Target, a DUF5615 domain-containing protein from Halobacteriales: MSYRVLCDESIELATTNYLQKLGHDVVRVAEVSELNEGDPDERLARYSRKTNRLVSTRDDDFLTEISPTETAGVLAQRDQSLSAREVGDIVDEMSTYLPQNELTLEYVTDQWLS

Starting antibody Fv, with VH and VL each numbered sequentially: VH: QVQLVQSGAEVKKPGSSVKVSCKASGGTLSISFVSWVRQAPGQGLEWMGWIIAKYGITNYAQKFQGRVIITADESSNTAYMELNSLKSEDTAVYYCAKRGRRYYYGGGSTSSRAFDIWGQGTMVTVSS VL: DIVLTQTPLSLPVSLGDQASISCRSSQSLLDSNGNTYLHWYLQKPGQSPKLLIYKVSNRASGVPDRFSGSGSGTDFTLKISRVEAEDLGVYFCSQSVTPDEVTFGAGTKLELK

Predicted structure:
Amino acid sequence: MSYRVLCDESIELATTNYLQKLGHDVVRVAEVSELNEGDPDERLARYSRKTNRLVSTRDDDFLTEISPTETAGVLAQRDQSLSAREVGDIVDEMSTYLPQNELTLEYVTDQWLS
Amino acid sequence: QVQLVQSGAEVKKPGSSVKVSCKASGGTLSISFVSWVRQAPGQGLEWMGWIIAKYGITNYAQKFQGRVIITADESSNTAYMELNSLKSEDTAVYYCAKRGRRYYYGGGSTSSRAFDIWGQGTMVTVSS
Amino acid sequence: DIVLTQTPLSLPVSLGDQASISCRSSQSLLDSNGNTYLHWYLQKPGQSPKLLIYKVSNRASGVPDRFSGSGSGTDFTLKISRVEAEDLGVYFCSQSVTPDEVTFGAGTKLELK
Repeated sequence: MSYRVLCDESIELATTNYLQKLGHDVVRVAEVSELNEGDPDERLARYSRKTNRLVSTRDDDFLTEISPTETAGVLAQRDQSLSAREVGDIVDEMSTYLPQNELTLEYVTDQWLS
Repeated sequence: QVQLVQSGAEVKKPGSSVKVSCKASGGTLSISFVSWVRQAPGQGLEWMGWIIAKYGITNYAQKFQGRVIITADESSNTAYMELNSLKSEDTAVYYCAKRGRRYYYGGGSTSSRAFDIWGQGTMVTVSS
Repeated sequence: DIVLTQTPLSLPVSLGDQASISCRSSQSLLDSNGNTYLHWYLQKPGQSPKLLIYKVSNRASGVPDRFSGSGSGTDFTLKISRVEAEDLGVYFCSQSVTPDEVTFGAGTKLELK
């Protein structure tokens, strides 16, 4: 299965590019005309829900302000030491087994590769 | 290290059901995939299905669809396999198994998708 | 269904022999990302299966280097360079390419002559 993803500014470009190479439909906030860097997180959440795109973020503060139910779902990266390839491999494995519509909040961890 | 411990052997009559448990220790099932594999006496291995415990999402081998129910209980860290409408050919050792730890790979390999951790097996005998 | 055909089904050996077991798949086990999910297990009498080799050629933890796997596409081989008594048992190849199908070969019994 493939995921539809909205990457915020905290996600490396290399991660976006690798996810696209793996066949996912990925856009960045900077690429979306309705969004600007620095917009309130509520605007990102609304756009996510409207367009059915999982919010991908490694910003610790996003979830302190936004409930995942205000989005189409959240991919949260807590481990900042993961490479772009590792993040992409985890998300891709997750997408093989977990349909996007079942995902409300999930953490990007290498436990998905075990 | 994660370990899987299964419930004890069972003797069942044709037409009945069996429910085998598989308790994990040394780690949580959560997003782990637990598979069930059976082996009739003197025969090979046959995959029955898997579950993702956290989501309750299952996938069954076509042969067993309609007869097998795989469930999990996160609070007890236990997966279950129930096989209904038992026949004598269902006599087998039933294993639970899961994928082992991620292996580091320079230059990009994903999950092994292989079963590195196995329960001890549960003999289910179906006889009149 | 992906069918795995193992040959031989019985392999008599003397200790110290080199042994070779073949597994052939009815269709390619190479996925779109370049992964080949072909694995080897050993089951000794009275025991659960144990993973030996995953993804064609990678030895699982604790597996001696006398075991090696090779192959690609549809044809795969497990080799044992010097058979020891602890290596006797039944060897299964297995594939796990897609989430809806895991299959096993019929097994190869490695036994003393």

All structures and binding outcomes described here are computational predictions, and none has been measured.

## Trial 1: VH Ile57

Carrying glutamate in place of VH Ile57, the binder is predicted to bind far more weakly than its parent, the best design so far. In the parent, this CDR-H2 isoleucine rests against target Glu102. The variant cannot be placed reliably, so its contacts are unknown, but repulsion between neighbouring carboxylates is a likely cause. The parent is kept.

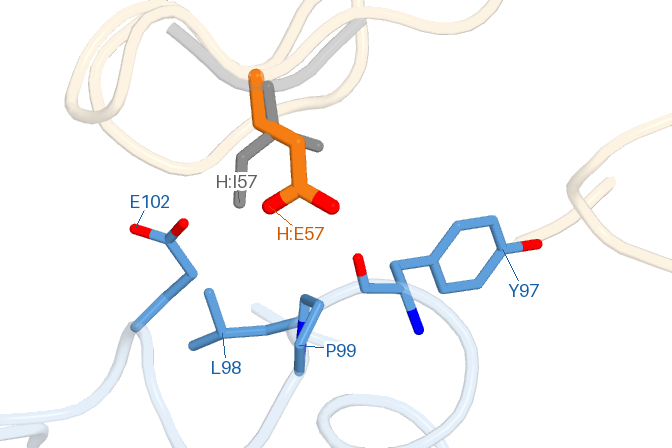
Glutamate in place of VH Ile57, laid onto the parent's pose near target Tyr97, Leu98 and Glu102, with the old side chain gray, the new one orange and target residues blue. Each close-up shows one of several predicted models, with close polar atoms joined by dashes; only those that persist from model to model count as bonds in the text.

## Trial 2: VH Tyr55 and Thr110

Given glycine in place of VH Tyr55 and tyrosine in place of VH Thr110, the model expects greatly diminished binding. Tyr55, in CDR-H2, lies against target Leu98 and Trp112 and hydrogen bonds to target Glu106, whereas Thr110, in CDR-H3, only grazes target Asp89. No dependable pose emerges for the variant. Losing the Tyr55 side chain could well be costly, but the new bulk at 110 may also contribute. Neither substitution is kept.

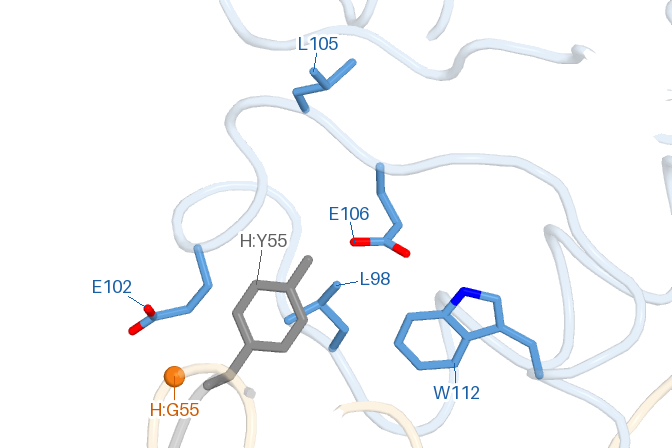
Glycine in place of VH Tyr55, laid onto the parent's pose near target Leu98, Glu106 and Trp112.

## Trial 3: VH Tyr105

Consider tryptophan in place of VH Tyr105, which leaves predicted binding about the same. The CDR-H3 tyrosine hydrogen bonds to target Asp89, while tryptophan finds no lasting contact. VH Ser109 picks up a hydrogen bond to the same aspartate, which may make up the difference. The parent stays.

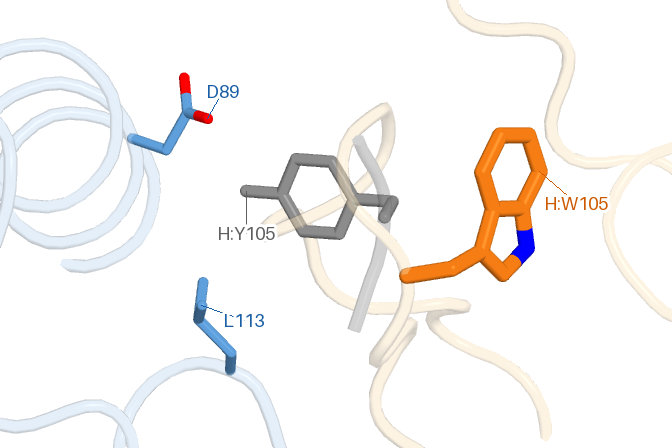
Tryptophan in place of VH Tyr105, with target Asp89 and Leu113.

## Trial 4: VL Asn33

With glycine in place of VL Asn33, the binder is essentially unchanged in predicted binding. The CDR-L1 asparagine hydrogen bonds to target Asp92, and glycine offers no replacement. That bond seems to be worth little, as is common when water can satisfy both partners equally well. The parent again stays.

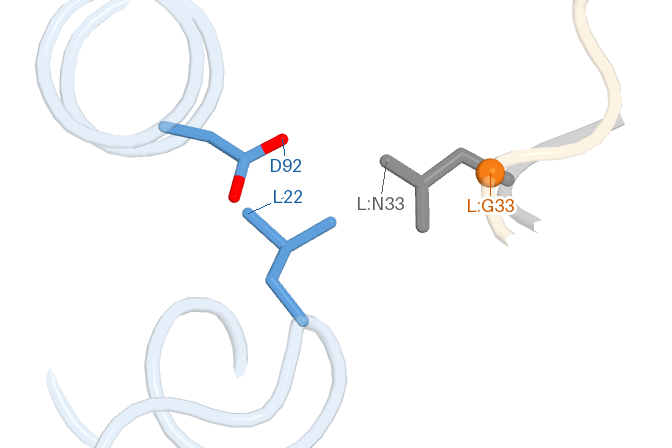
Glycine in place of VL Asn33, with target Leu22 and Asp92.

## Trial 5: VH Arg102 and Gly108

Given phenylalanine in place of VH Arg102 and glutamate in place of VH Gly108, both in CDR-H3, the model expects improved binding. Arg102 forms salt bridges with target Glu86 and Asp110 and lies against target Leu113, whereas phenylalanine holds no consistent contact. Gly108 only brushes target Arg85, but glutamate forms a salt bridge with it and hydrogen bonds to target Ser83, although it also presses against the like-charged target Glu86.

The surroundings adjust. VH Arg101 takes over the salt bridge to Asp110, VH Ser111 trades its hydrogen bond to the Leu113 backbone for one to target Glu93, and VL Asn33 settles against target Leu22. The new contacts plausibly outweigh the losses, but neither substitution can be credited alone. Both enter the new parent.

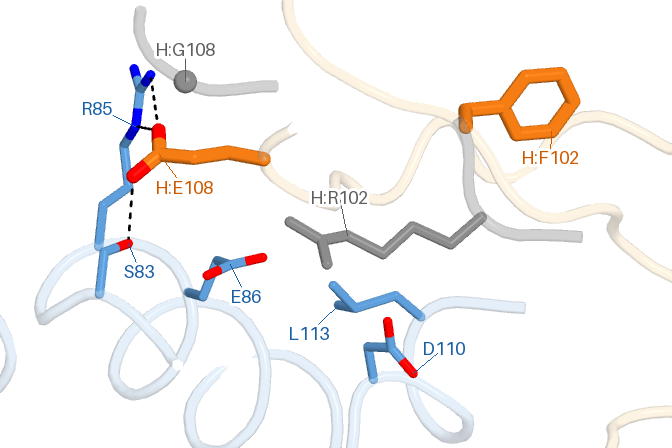
Phenylalanine in place of VH Arg102 and glutamate in place of VH Gly108, with target Ser83, Arg85, Glu86, Asp110 and Leu113.

## Trial 6: VH Ile31

Consider phenylalanine in place of VH Ile31, which sharply worsens predicted binding. This CDR-H1 isoleucine fits against Gln111 and Trp112, in a short helix near the target's C terminus. The variant's pose is too uncertain to read. Both side chains are hydrophobic, so the difficulty is probably shape, with a long, rigid ring unable to fit where a compact branched group does. Isoleucine is retained.

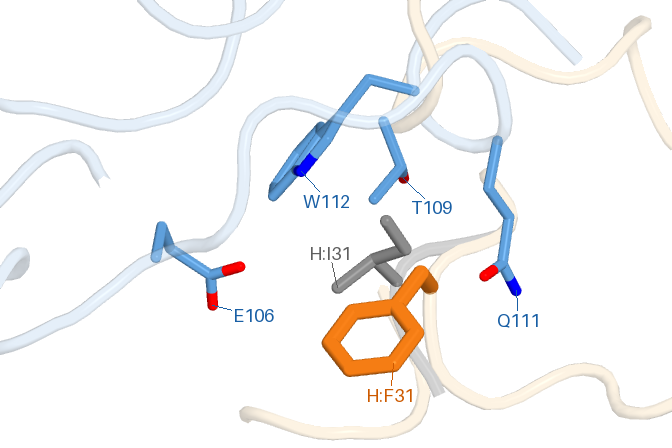
Phenylalanine in place of VH Ile31, laid onto the parent's pose near target Gln111 and Trp112.

## Trial 7: VH Gly100 and VL Pro99

Carrying serine in place of VH Gly100 and isoleucine in place of VL Pro99, the binder is severely impaired in predicted binding. Gly100, in CDR-H3, lightly touches target Leu113 and Ser114, and Pro99, in CDR-L3, sits against target Thr96 and Tyr97. The model finds no convincing placement for the variant. Glycine permits unusual backbone angles and proline restricts them, so either substitution could distort its loop. Both are dropped.

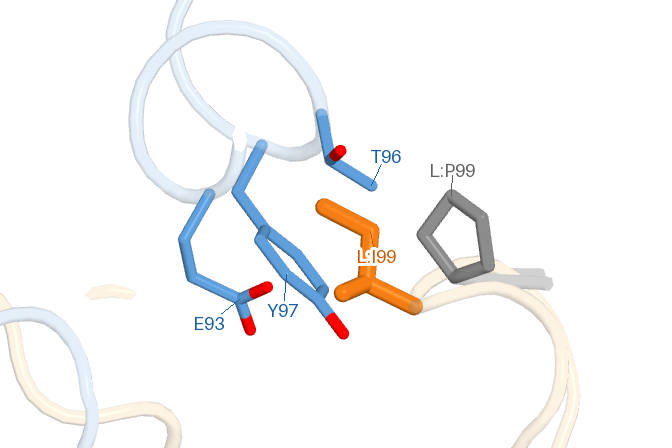
Isoleucine in place of VL Pro99, laid onto the parent's pose near target Glu93, Thr96 and Tyr97.

## Trial 8: VH Phe33

Given tyrosine in place of VH Phe33, the model expects much weaker binding. The CDR-H1 phenylalanine nestles against target Tyr97 and Trp112, and the variant yields no trustworthy pose. Tyrosine adds only a hydroxyl, which suggests that the site lacks either the room or a hydrogen-bonding partner for it. The parent is kept.

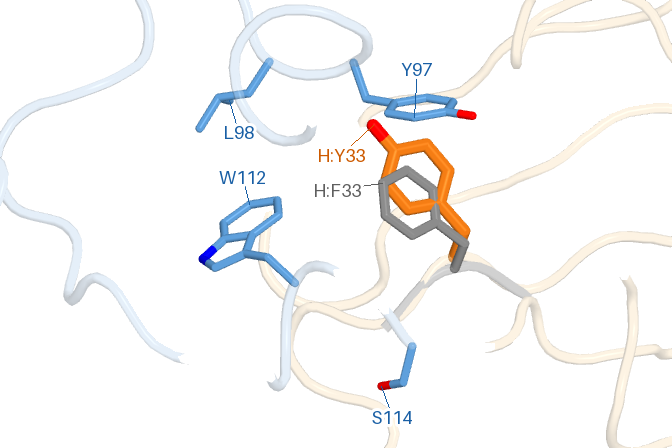
Tyrosine in place of VH Phe33, laid onto the parent's pose near target Tyr97 and Trp112.

## Trial 9: VH Tyr55

Consider isoleucine in place of VH Tyr55, which worsens predicted binding. Tyrosine spans target Leu98, Glu106 and Trp112 and hydrogen bonds to Glu106, while isoleucine reaches only Leu98. VH Ser111 also switches from target Glu93 back to the target Leu113 backbone. Hydrophobicity alone appears insufficient here. The ring's reach and its hydroxyl probably both help, which also fits the glycine variant of trial 2. Tyrosine stays.

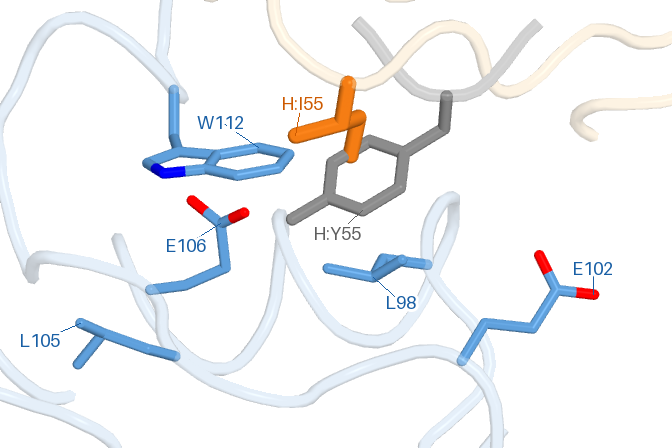
Isoleucine in place of VH Tyr55, with target Leu98, Glu106 and Trp112.

## Trial 10: VH Phe33

With isoleucine in place of VH Phe33, the binder is improved in predicted binding. Isoleucine keeps the contact with target Tyr97 but gives up target Trp112. The hydrogen bond from VH Arg99 to Tyr97 and the salt bridge from VH Arg101 to target Asp110 also disappear, so the contacts do not explain the gain. Read alongside the tyrosine of trial 8, the result suggests a tight site that prefers a smaller nonpolar side chain. This variant becomes the parent.

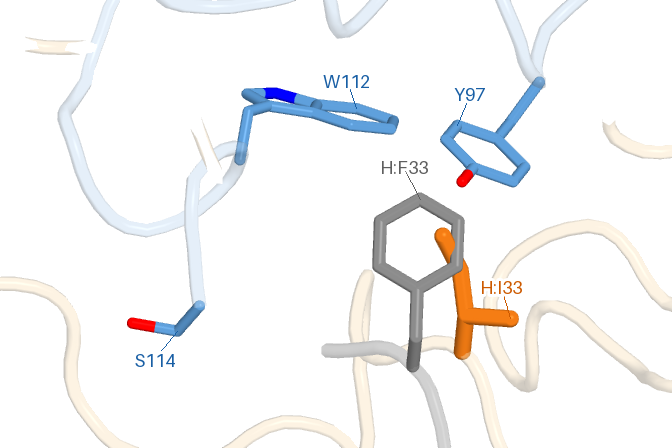
Isoleucine in place of VH Phe33, with target Tyr97, Trp112 and Ser114.

## Trial 11: VH Ser109

Given arginine in place of VH Ser109, the model expects stronger binding. The CDR-H3 serine hydrogen bonds to target Asp89. Arginine instead forms salt bridges with target Asp79, Glu86 and Asp110, lies along the latter two, and hydrogen bonds to Glu86 through its backbone. A long, positive side chain suits this acidic cluster, and probably restores the charge pairing once supplied by VH Arg102.

Elsewhere, VH Arg99 regains its hydrogen bond to target Tyr97, VH Glu108 hydrogen bonds to target Ser83, and the VH Phe102 backbone bonds to target Ser114. VH Ser111 loses contact with target Glu93, and VH Arg113 loses a hydrogen bond to target Thr96. Arg109 is carried forward in the new parent.

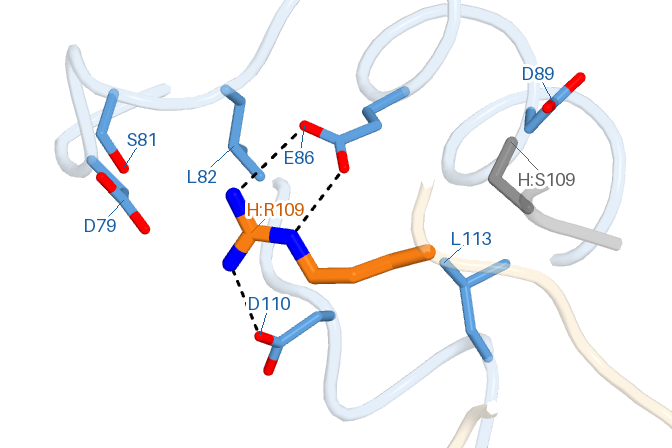
Arginine in place of VH Ser109, with target Asp79, Glu86, Asp89 and Asp110.

## Trial 12: VH Lys54

Consider tryptophan in place of VH Lys54, which greatly worsens predicted binding. The CDR-H2 lysine forms a salt bridge with Glu106, on a strand of the target, whereas tryptophan makes no persistent contact. VH Tyr55 gains contact with target Trp112, but VH Arg99 loses its hydrogen bond to target Tyr97. The position appears to need positive charge more than nonpolar surface. Lysine stays.

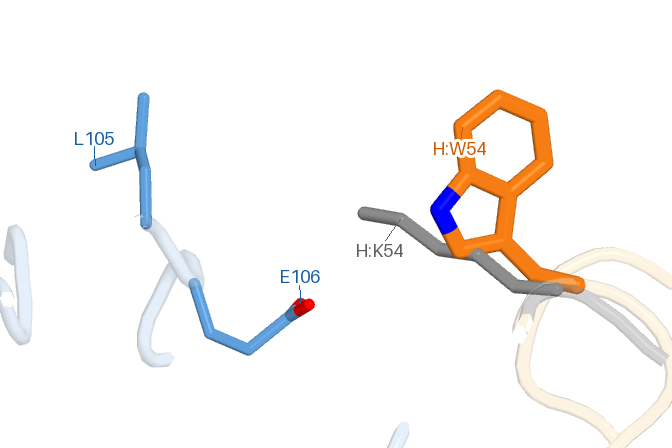
Tryptophan in place of VH Lys54, with target Leu105 and Glu106.

## Trial 13: VH Arg113

Carrying valine in place of VH Arg113, the binder is heavily impaired in predicted binding. The CDR-H3 arginine forms a salt bridge with target Glu93, while the short, uncharged valine just skims target Tyr97. The binder shifts on the target, VH Arg99 loses target Ser114, and VH Phe102 loses both Ser114 and target Asp110. The salt bridge therefore seems to help position the whole loop. The parent is kept.

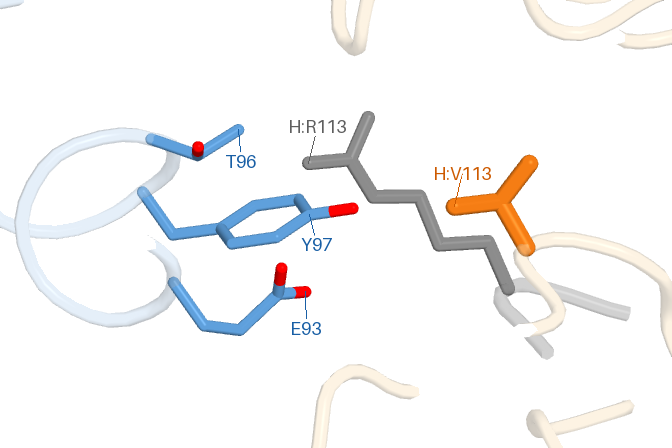
Valine in place of VH Arg113, with target Glu93, Thr96 and Tyr97.

## Trial 14: VH Arg99 and VL Pro99

Given tryptophan in place of VH Arg99 and tyrosine in place of VL Pro99, the model expects greatly diminished binding. Arg99, in CDR-H3, forms a salt bridge with target Glu93, hydrogen bonds to target Tyr97 and touches target Ser114. Tryptophan retains only a glancing contact with Tyr97. The VL tyrosine, like the proline, rests against target Thr96 and Tyr97.

The pose moves, and CDR-H3 finds new contacts with target Arg85, Asp92 and Glu93. However, VH Trp50 leaves Tyr97, VH Tyr55 no longer lies against target Glu106, and VH Phe102 leaves target Asp110. Losing the arginine is a plausible cause, though the VL substitution may share responsibility. Neither is kept.

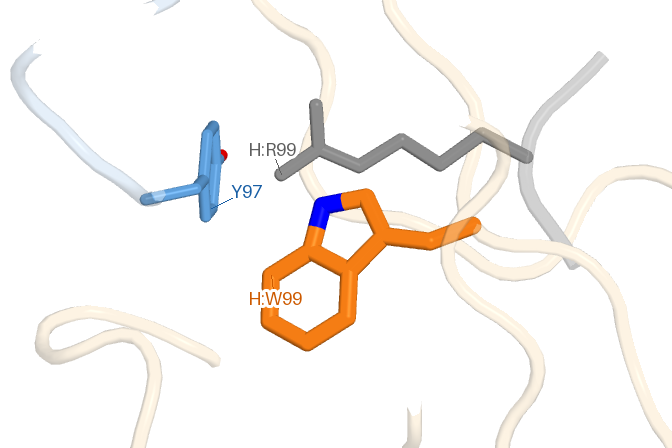
Tryptophan in place of VH Arg99 beside target Tyr97, with the parent laid onto the new pose.

## The resulting design

The best design comes from trial 11 and carries Ile33, Phe102, Glu108 and Arg109, all in VH. It is predicted to bind far better than the starting antibody, with a confidently modelled interface.

Its sequence is: VH: QVQLVQSGAEVKKPGSSVKVSCKASGGTLSISIVSWVRQAPGQGLEWMGWIIAKYGITNYAQKFQGRVIITADESSNTAYMELNSLKSEDTAVYYCAKRGRFYYYGGERTSSRAFDIWGQGTMVTVSS VL: DIVLTQTPLSLPVSLGDQASISCRSSQSLLDSNGNTYLHWYLQKPGQSPKLLIYKVSNRASGVPDRFSGSGSGTDFTLKISRVEAEDLGVYFCSQSVTPDEVTFGAGTKLELK

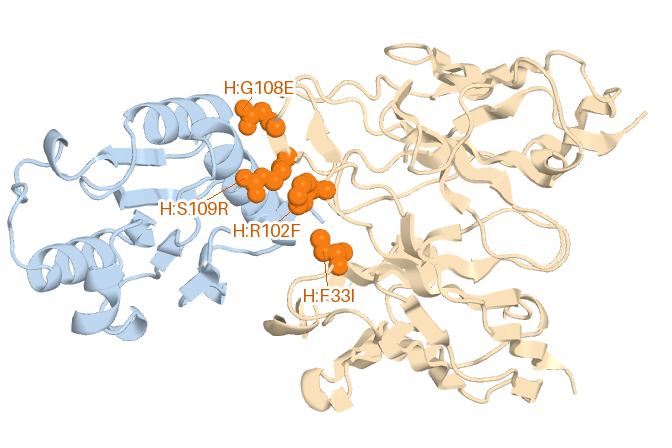
The whole final complex, with the target pale blue, the binder pale orange and the side chains that differ from the start as orange spheres.

The predictions favor closely fitted packing around target Tyr97, supplied by VH Ile33, Trp50 and Ile52 and by VL Pro99. They favor compact nonpolar side chains at VH 31, against target Gln111 and Trp112, and at VH 33. At VH 55 they prefer tyrosine, which both covers target Leu98 and hydrogen bonds to target Glu106.

Around this packing, they favor long, positive side chains facing the target's acids: VH Lys54 at Glu106, VH Arg99 and Arg113 at Glu93, and VH Arg109 among Asp79, Glu86 and Asp110. VH Glu108, beside target Ser83 and Arg85, and VH Phe102, against target Asp110 and Leu113, are supported only as a pair. The hydrogen bonds from VH Tyr105 and VL Asn33 appear dispensable.

The predictions argue against aromatic bulk at VH 31, tyrosine at VH 33, a shorter side chain at VH 55, an acid at VH 57 facing target Glu102, and hydrophobic replacements for VH Lys54 or Arg113. VH Arg99, VH Gly100 and VL Pro99 also look safer left alone, although each was changed only alongside another residue.